Redesigning an antibody Fv against a bacterial ferritin-like domain-containing protein

The target, a bacterial ferritin-like domain-containing protein: DMKESLETASVKEAEGNETAEQMVQSVYDDFTVIAEELKNGMDLADEVGDETTGDMLLAIHQNIEKHNWMLKAYLG

The starting Fv: VH: EVQLVQSGGGLVKPGGSLRLSCAASGITSRYYAMSWVRQAPGKGLEWVSVIWGRGTTYYADSVKGRFTISRDNSKNTLYLQMNSLRAEDTAVYYCARLKGLGPFGSAFLYWGQGTLVTVSS VL: DIQMTQSPSSLSASVGDRVTITCRASQSIIFALNWYQQKPGKAPKLLIYAADTLESGVPSRFSGSGSETEFTLTISSLHPDDFATYYCQQFYDPSSATFGQGTKVEIK

Here is the predicted structure of the unmutated complex.
């Protein structure tokens, strides 16, 4: 009946929104871990004098930070 | 364990020059943005300059053309060359290393203890 | 340049009080707002970054909120160690950072 259909749709809509927020939070957390590993890699590149690798890692890290800023805005 | 050790301050006459130094230990500063922030006696904090990890520099309008930020990665050391000093440049100067590597949400995480610069006749 | 205005300039409070400091930006900085604590003769200490994220080692009685142009630092229950001057700061524009004028929190 109509009432059960509306209640079912409402539950599915809520679950969908929660899943999207959970996915965004998961990506944000993963990017945070990746950013830390990139910092460690840059430290190693500096120790061995590999400026090219260090510069590449820095560029990737800056892109990760940019994306995390956007994800944080979504998460509110 | 992480330290930013500052040196190079002192008393100087108007029109004079000084170079401030900030040596980092316990962390690499190679890829991180570094900044100078000053505080005149009894006043608030004023940002002075930044050098980003890929070498781009920016300056506050009040010091543009007179101050130069630079770094020597082999010594893990940040510098501020201050020329044409004026009385209003009198302040404690802090160096700081930023928390993030990119521009978004950048905060000053590690701070030196400060170096007094006095510009007086 | 982005101007940062803090309110109040100073306040008097007792241990245990809830303290609220506000910071307003002259244009939107999304959440690029940081809070610092400074005690006399010492360098500033980072408390909050990205408007609401507590820096490691900072007591949980400190919290930040806000976005766009209006931001708040809250100390839920003031401790003796919290009497200090507090600054907000933006670095949204990578070419220019700006601090608020500071808020001095004094013992009543």
């Amino acid at each position: 009946d109509m009432k059960e259909s509306l209640e079912t749709a409402s539950v599915k809509e809520a679950e969908g929104n929660e899943t999207a927020e959970q996915m965004v939070q998961s990506v944000y957390d993963d990017f945070t871990v990746i950013a830390e590993e990139l910092k460690n890699g840059m430290d190693l590149a500096d120790e061995v004098g590999d400026e090219t690798t260090g510069d590449m890692l820095l560029a990737i890290h800056q892109n990760i930070e940019k994306h995390n800023w956007m994800l944080k805005a979504y998460l509110g | 364990e992480v330290q930013l050790v500052q040196s190079g301050g002192g008393l100087v006459k108007p029109g004079g020059s000084l170079r401030l130094s900030c040596a980092a230990s316990g962390i690499t500063s190679r890829y991180y943005a570094m900044s100078w922030v000053r505080q005149a006696p009894g006043k608030g904090l004023e940002w002075v300059s930044v050098i980003w990890g890929r070498g781009t520099t920016y300056y506050a309008d009040s010091v543009k053309g007179r101050f130069t930020i630079s770094r020597d990665n082999s010594k893990n050391t940040l510098y501020l060359q201050m020329n044409s000093l004026r009385a209003e440049d009198t302040a404690v100067y802090y160096c700081a290393r930023l928390k993030g590597l990119g521009p978004f949400g950048s905060a000053f995480l590690y701070w030196g203890q400060g170096t007094l610069v006095t510009v007086s006749s | 340049d982005i101007q940062m205005t803090q309110s109040p300039s100073s306040l008097s409070a007792s241990v245990g009080d809830r303290v609220t400091i506000t910071c307003r930006a002259s244009q939107s900085i999304i959440f690029a707002l940081n809070w610092y604590q400074q005690k006399p003769g010492k360098a500033p200490k980072l408390l909050i970054y990205a408007a609401d994220t507590l820096e490691s080692g900072v007591p949980s009685r400190f919290s930040g909120s806000g976005s766009e142009t209006e931001f708040t630092l809250t100390i839920s229950s003031l401790h003796p160690d919290d009497f200090a001057t507090y600054y907000c700061q933006q670095f949204y524009d990578p070419s220019s950072a700006t601090f608020g004028q500071g808020t001095k929190v004094e013992i009543k």

All structures and outcomes here were predicted, and none rests on a binding measurement. Numbering runs sequentially along each chain. Binder residues carry a VH or VL label, and unlabelled residues belong to the target.

The site was a helical surface with two hydrophobic patches. At one, VH Tyr31 and VH Leu101 converged on Met42 and Leu58. At the other, VH Phe104 and VL Ile30, VL Phe31 and VL Ala32 gathered around Trp69. Backbone hydrogen bonds tied CDR-H3 to Gln62, Glu65 and Trp69, while salt bridges joined VH Arg54 to Asp55 and VL Asp52 to Lys72.

Round 1 introduced VH G100V/G105N, and the Fv was predicted to bind less avidly. These CDR-H3 glycines had only grazed Glu65 and Trp69, respectively, and the variant could not be placed reliably on the target. The loop may have needed a glycine's small size or backbone freedom, though neither substitution could be blamed individually.

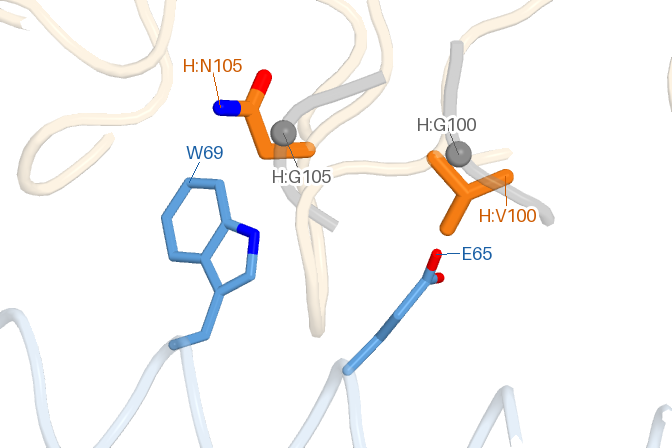
VH G100V/G105N overlaid on the earlier pose near Glu65 and Trp69, with old side chains gray, new ones orange and target residues blue. Dashes in these pictures mark polar contacts in a single prediction; the text follows the consensus of the predictions, so the two can differ.

In round 2, the model said VH L101F left the interface about as strong as before. The ring kept the leucine's contacts with Met42, Leu58 and His61 and reached Lys39, but the loop's backbone hydrogen bonds to Gln62 and Glu65 disappeared. Extra packing perhaps just offset the lost bonds, and the leucine stayed.

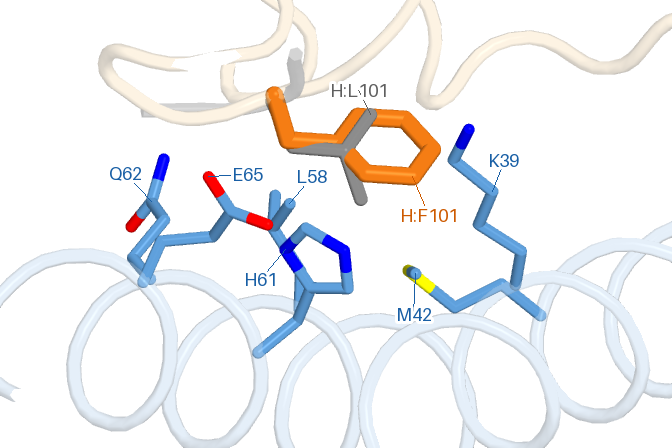
VH L101F among Lys39, Met42, Leu58, His61, Gln62 and Glu65.

With VH Y31S/Y32R/G100T and VL F31W in round 3, binding was likely to be poorer. VH Tyr31 had covered Met42, Gly54 and Leu58, and VL Phe31 had lain against Trp69, Lys72 and Ala73. A serine could hardly replace the tyrosine's surface, but with four substitutions and no dependable pose, that was only one possible cause.

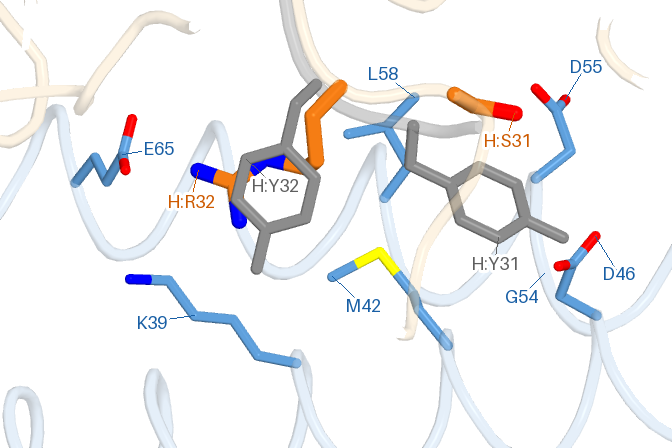
VH Y31S/Y32R overlaid on the earlier pose, with Lys39, Met42, Gly54 and Leu58.

Round 4 paired VH R30D with VL I29L, and the binder was expected to hold the target less tightly. VH Arg30 had rested against Asp46, while VL Ile29 only brushed Trp69. No clear binding mode emerged. An aspartate facing Asp46, with Glu51 nearby, would plausibly have been repelled.

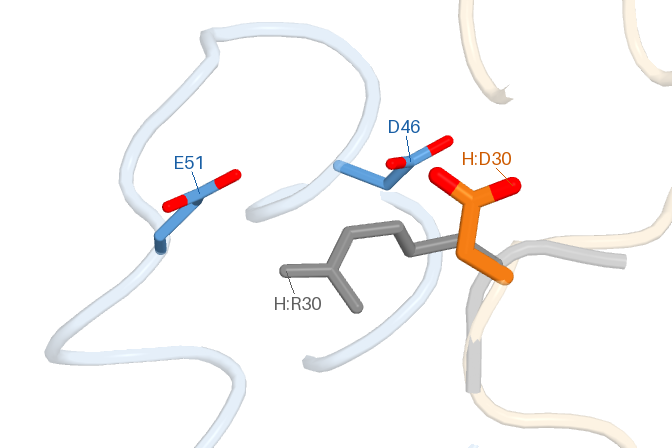
VH R30D beside Asp46 and Glu51.

For round 5, the model indicated that VH R30Y/L101H weakened the interface. The pair removed the positive charge beside Asp46 and put a polar imidazole where leucine had met Met42, Leu58 and His61. The new contacts were uncertain, but since phenylalanine had fitted at VH 101, polarity seemed a likelier problem there than size.

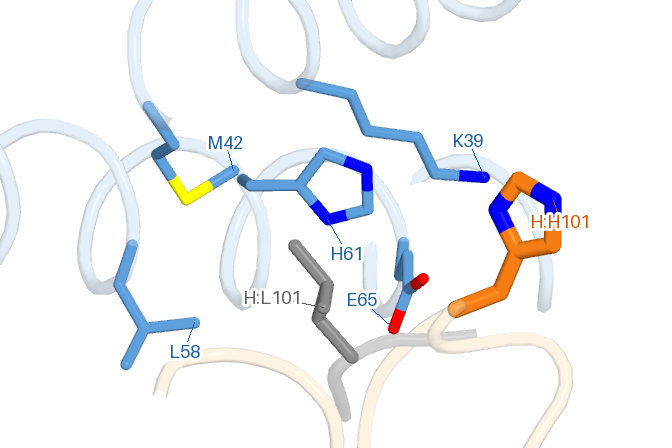
VH L101H superimposed on the earlier pose, near Met42, Leu58 and His61.

Once VH L101P was made in round 6, binding was likely to be better, and this became the working design. Proline kept Leu58 and His61 but gave up Met42, and CDR-H3 lost its backbone hydrogen bonds to Gln62, Glu65 and Trp69. In exchange, VH Tyr32 hydrogen-bonded to Asp43, and VH Arg54 both bonded to and leaned on Gln62. The local contacts did not explain the gain, which may have come from these other bonds or from a stiffer loop.

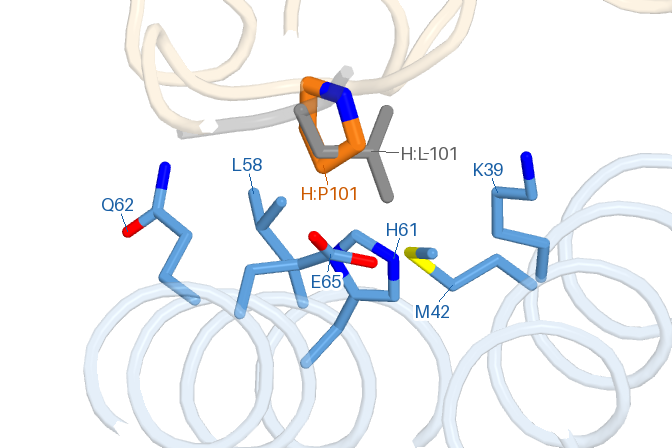
VH L101P with Met42, Leu58, His61, Gln62 and Glu65.

With VH Y31I/G100L/P101N/F104L in round 7, the Fv was predicted to bind far less avidly. Both patches were altered at once: rings were removed from Met42 and Leu58 on one side and from Lys66 and Trp69 on the other, while polar asparagine replaced the proline against Leu58 and His61. The variant found no convincing orientation, probably because too much hydrophobic packing had gone.

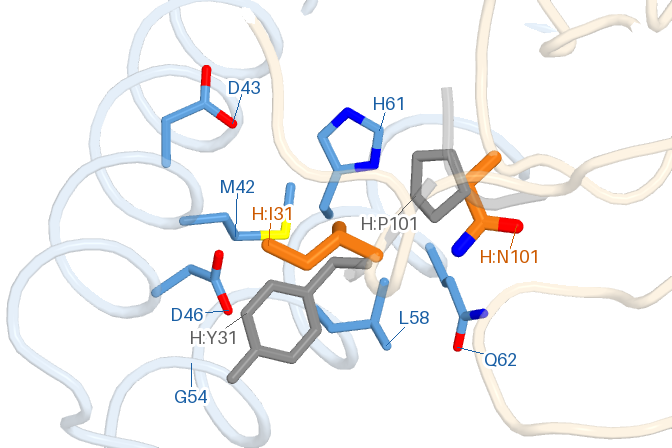
VH Y31I/P101N near Met42, Gly54, Leu58 and His61.

In round 8, the model said VH R54L/P101L/P103L with VL F31Y strengthened the interface. VH Leu54 traded the arginine's hydrogen bond to Gln62 for packing along Asp55, Leu58 and Ala59. The restored VH Leu101 recovered Met42 and its backbone bond to Gln62, and VH Leu103 reached Gln62 where proline had made no lasting contact. VL Tyr31 kept the phenylalanine's packing and added hydrogen bonds to Trp69, including its backbone.

Nearby, VH Arg30 left Asp46 and Glu51 for a salt bridge with Asp55, and VH Tyr31 bonded to the backbone of Met42. Broader nonpolar coverage of the helix, with polar partners still supplied, plausibly accounted for the gain. No single substitution could be credited, and all four were carried forward.

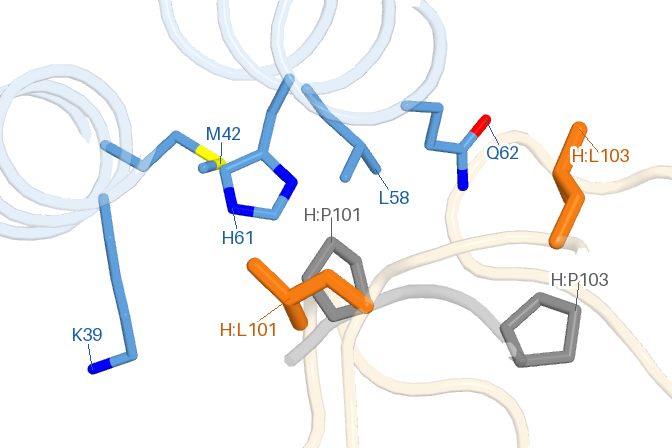
VH P101L/P103L with Lys39, Met42, Leu58, His61 and Gln62.

After VH G53R in round 9, binding was likely to be much poorer. This CDR-H2 glycine had sat at the very edge of Leu58, and the arginine variant had no trustworthy pose. As the only substitution, it suggested that the position lacked room for a long charged side chain or needed a backbone conformation favoring glycine.

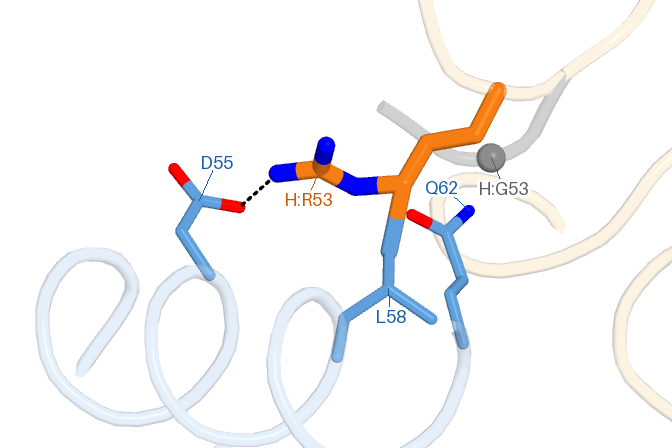
VH G53R near Asp55, Leu58 and Gln62.

Round 10 brought VH Y31F/S106N, and the binder was expected to grip the target more tightly. VH Phe31 lacked the hydroxyl that had bonded to the Met42 backbone, yet kept Met42, Gly54 and Leu58 and added Asp46. VH 106 made no persistent contact as either serine or asparagine. The ring thus seemed to matter more than the hydroxyl, although an indirect effect of VH Asn106 on its loop remained possible. Both entered the working design.

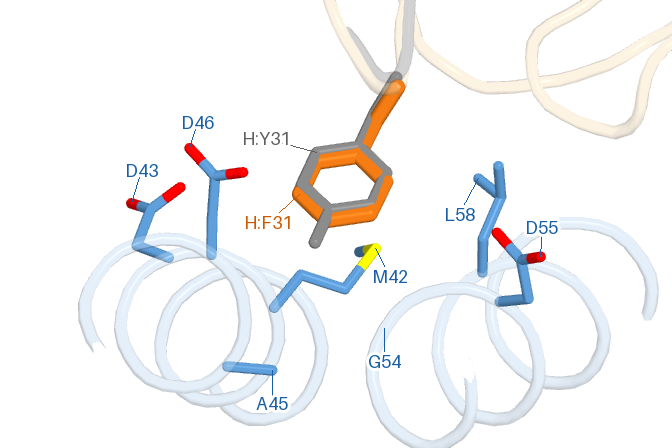
VH Y31F with Met42, Asp46, Gly54 and Leu58.

In round 11, VH G102R left the modelled strength of the interface essentially unchanged. The glycine had scarcely reached Glu65, whereas arginine lay against it and formed a salt bridge. The cost of desolvating and ordering a flexible side chain may have cancelled that benefit, and the substitution was not kept.

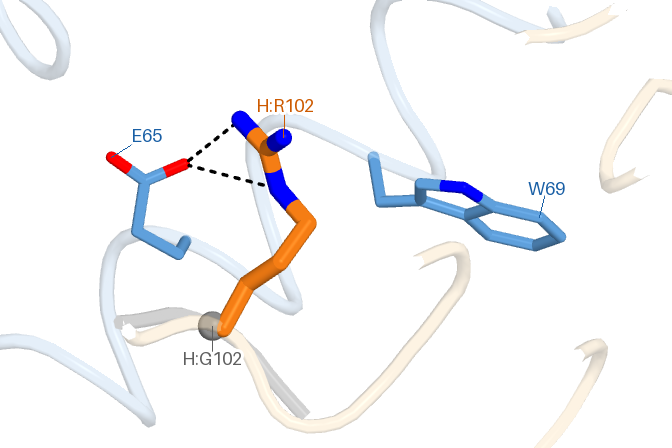
VH G102R beside Glu65 and Trp69.

With VH A33G/G102R in round 12, binding was likely to be comparable to that of the working design. This time the arginine touched Glu65 and Trp69 without a salt bridge, and VH 33 had no regular partner before or after. Added contact at this spot again seemed to buy little, and neither substitution was retained.

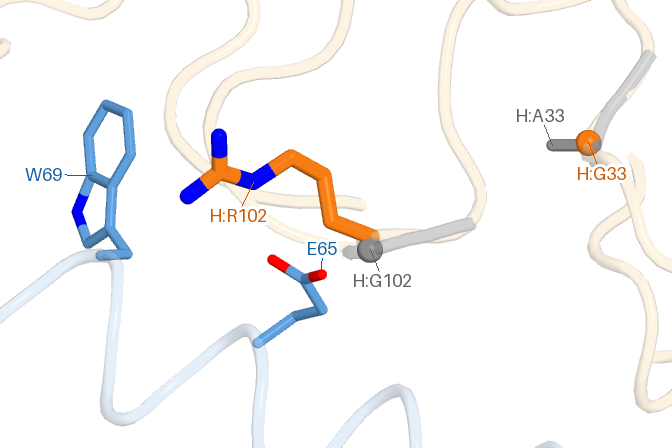
VH A33G/G102R with Glu65 and Trp69.

Carrying VH G100D in round 13, the Fv was predicted to bind much as before. Neither residue engaged the target consistently, although VH Tyr32 lost the hydrogen bond it had by then formed with Lys39. Glycine stayed, but it was apparently dispensable in this setting, a caution against blaming VH 100 for the earlier combinations.

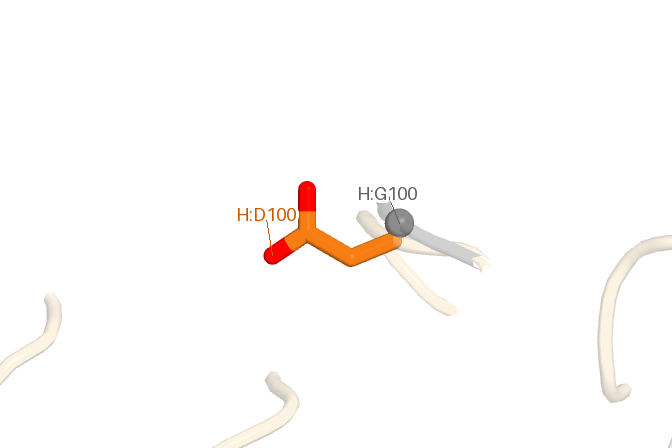
VH G100D, with no target residue close enough to be drawn.

For round 14, the model said VH Y32F/L109D greatly weakened the interface, and it gave no reliable placement. Phenylalanine lacked the hydroxyl for bonding to Lys39, but that bond had just been lost without evident cost. VH Leu109 had made no stable target contact, so a charge at the base of CDR-H3 may instead have disturbed the loop's support. The two effects were not separated.

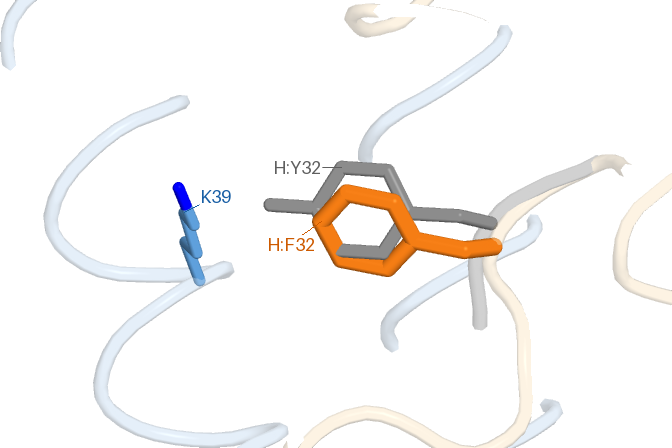
VH Y32F laid onto the earlier pose beside Lys39.

Once VH Y32E/L54W was made in round 15, binding was likely to be far poorer. VH Tyr32 had bonded to Lys39, and VH Leu54 had fitted against Asp55, Leu58 and Ala59. Tryptophan may have been too bulky there, or glutamate unwelcome near the acidic Asp43 and Asp46, but no credible pose was available to decide.

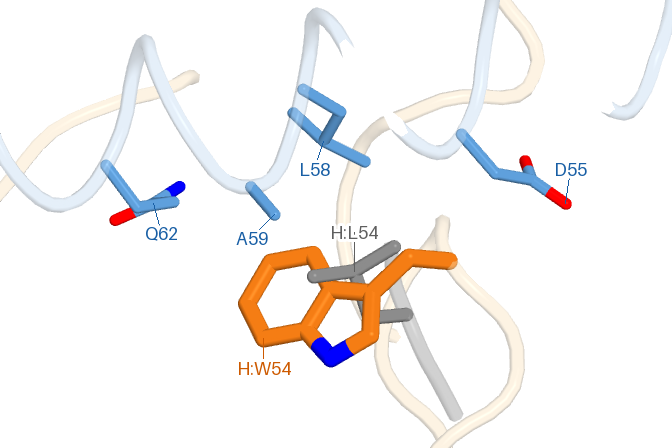
VH L54W near Asp55, Leu58, Ala59 and Gln62.

Round 16 combined VH F31S/W52F/G105A with VL Y92L, and the binder was expected to bind much less avidly. VH Ser31 retained only Leu58, giving up Met42, Asp46 and Gly54, and VH Phe52 lost the tryptophan's glancing contact with Gln62. VH Ala105 still skimmed Trp69, and VL Leu92 packed against it as the tyrosine had. The missing ring at VH 31 was the most visible suspect, though it was not tested alone.

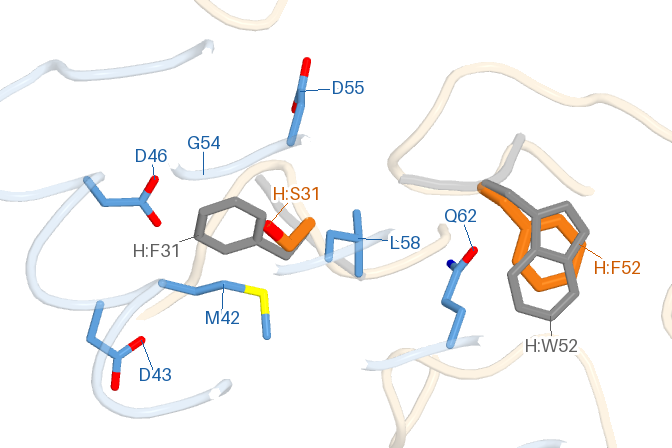
VH F31S/W52F with Met42, Asp46, Gly54, Leu58 and Gln62.

In round 17, the model said VH A33G alone left binding about the same. Neither alanine nor glycine held a contact with the target, and although VH Leu101 slipped off Leu58, no clear penalty followed. This agreed with round 12, and the alanine stayed.

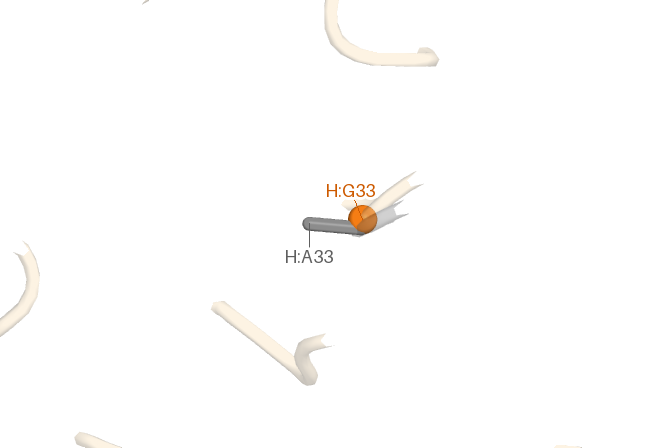
VH A33G, with no target residue within drawing distance.

The best design overall was the one from round 10, carrying VH Y31F/R54L/P103L/S106N and VL F31Y. It was predicted to be far better than the starting Fv, with moderate confidence in the modelled interface.

Its sequence: VH: EVQLVQSGGGLVKPGGSLRLSCAASGITSRFYAMSWVRQAPGKGLEWVSVIWGLGTTYYADSVKGRFTISRDNSKNTLYLQMNSLRAEDTAVYYCARLKGLGLFGNAFLYWGQGTLVTVSS VL: DIQMTQSPSSLSASVGDRVTITCRASQSIIYALNWYQQKPGKAPKLLIYAADTLESGVPSRFSGSGSETEFTLTISSLHPDDFATYYCQQFYDPSSATFGQGTKVEIK

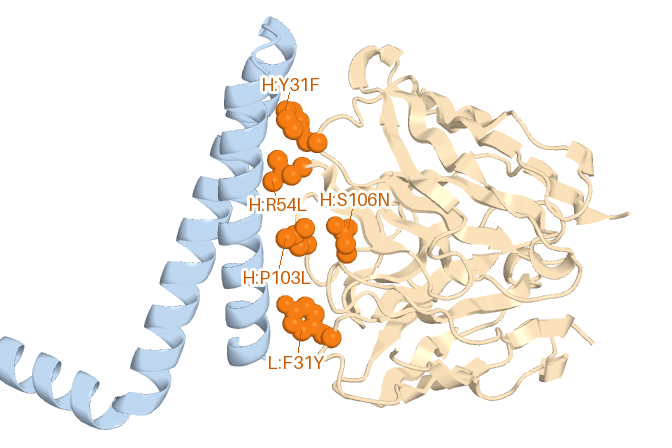
The final complex, with the target pale blue, the binder pale orange and side chains that differ from the start as orange spheres.

Taken together, the predictions favored nonpolar coverage of both patches. Around Met42 and Leu58, that meant an aromatic ring at VH 31 and leucines at VH 54 and VH 101, with VH Leu103 extending the contact to Gln62. VH 101 also tolerated phenylalanine and, in the starting background, did better with proline. Around Trp69, the favored arrangement used VH Phe104, VL Ile30, VL Tyr92 and a tyrosine at VL 31 that could both pack and hydrogen-bond. At the rim, VH Arg30 paired with Asp55 and VH Tyr32 with Lys39, whereas an extra salt bridge to Glu65 brought no predicted gain.

The clearest thing to avoid was arginine in place of VH Gly53. Less certainly, because they came only in combinations, the predictions disfavored losing the ring at VH 31, polar residues at VH 101, tryptophan at VH 54, and acidic residues at VH 30, VH 32 or VH 109.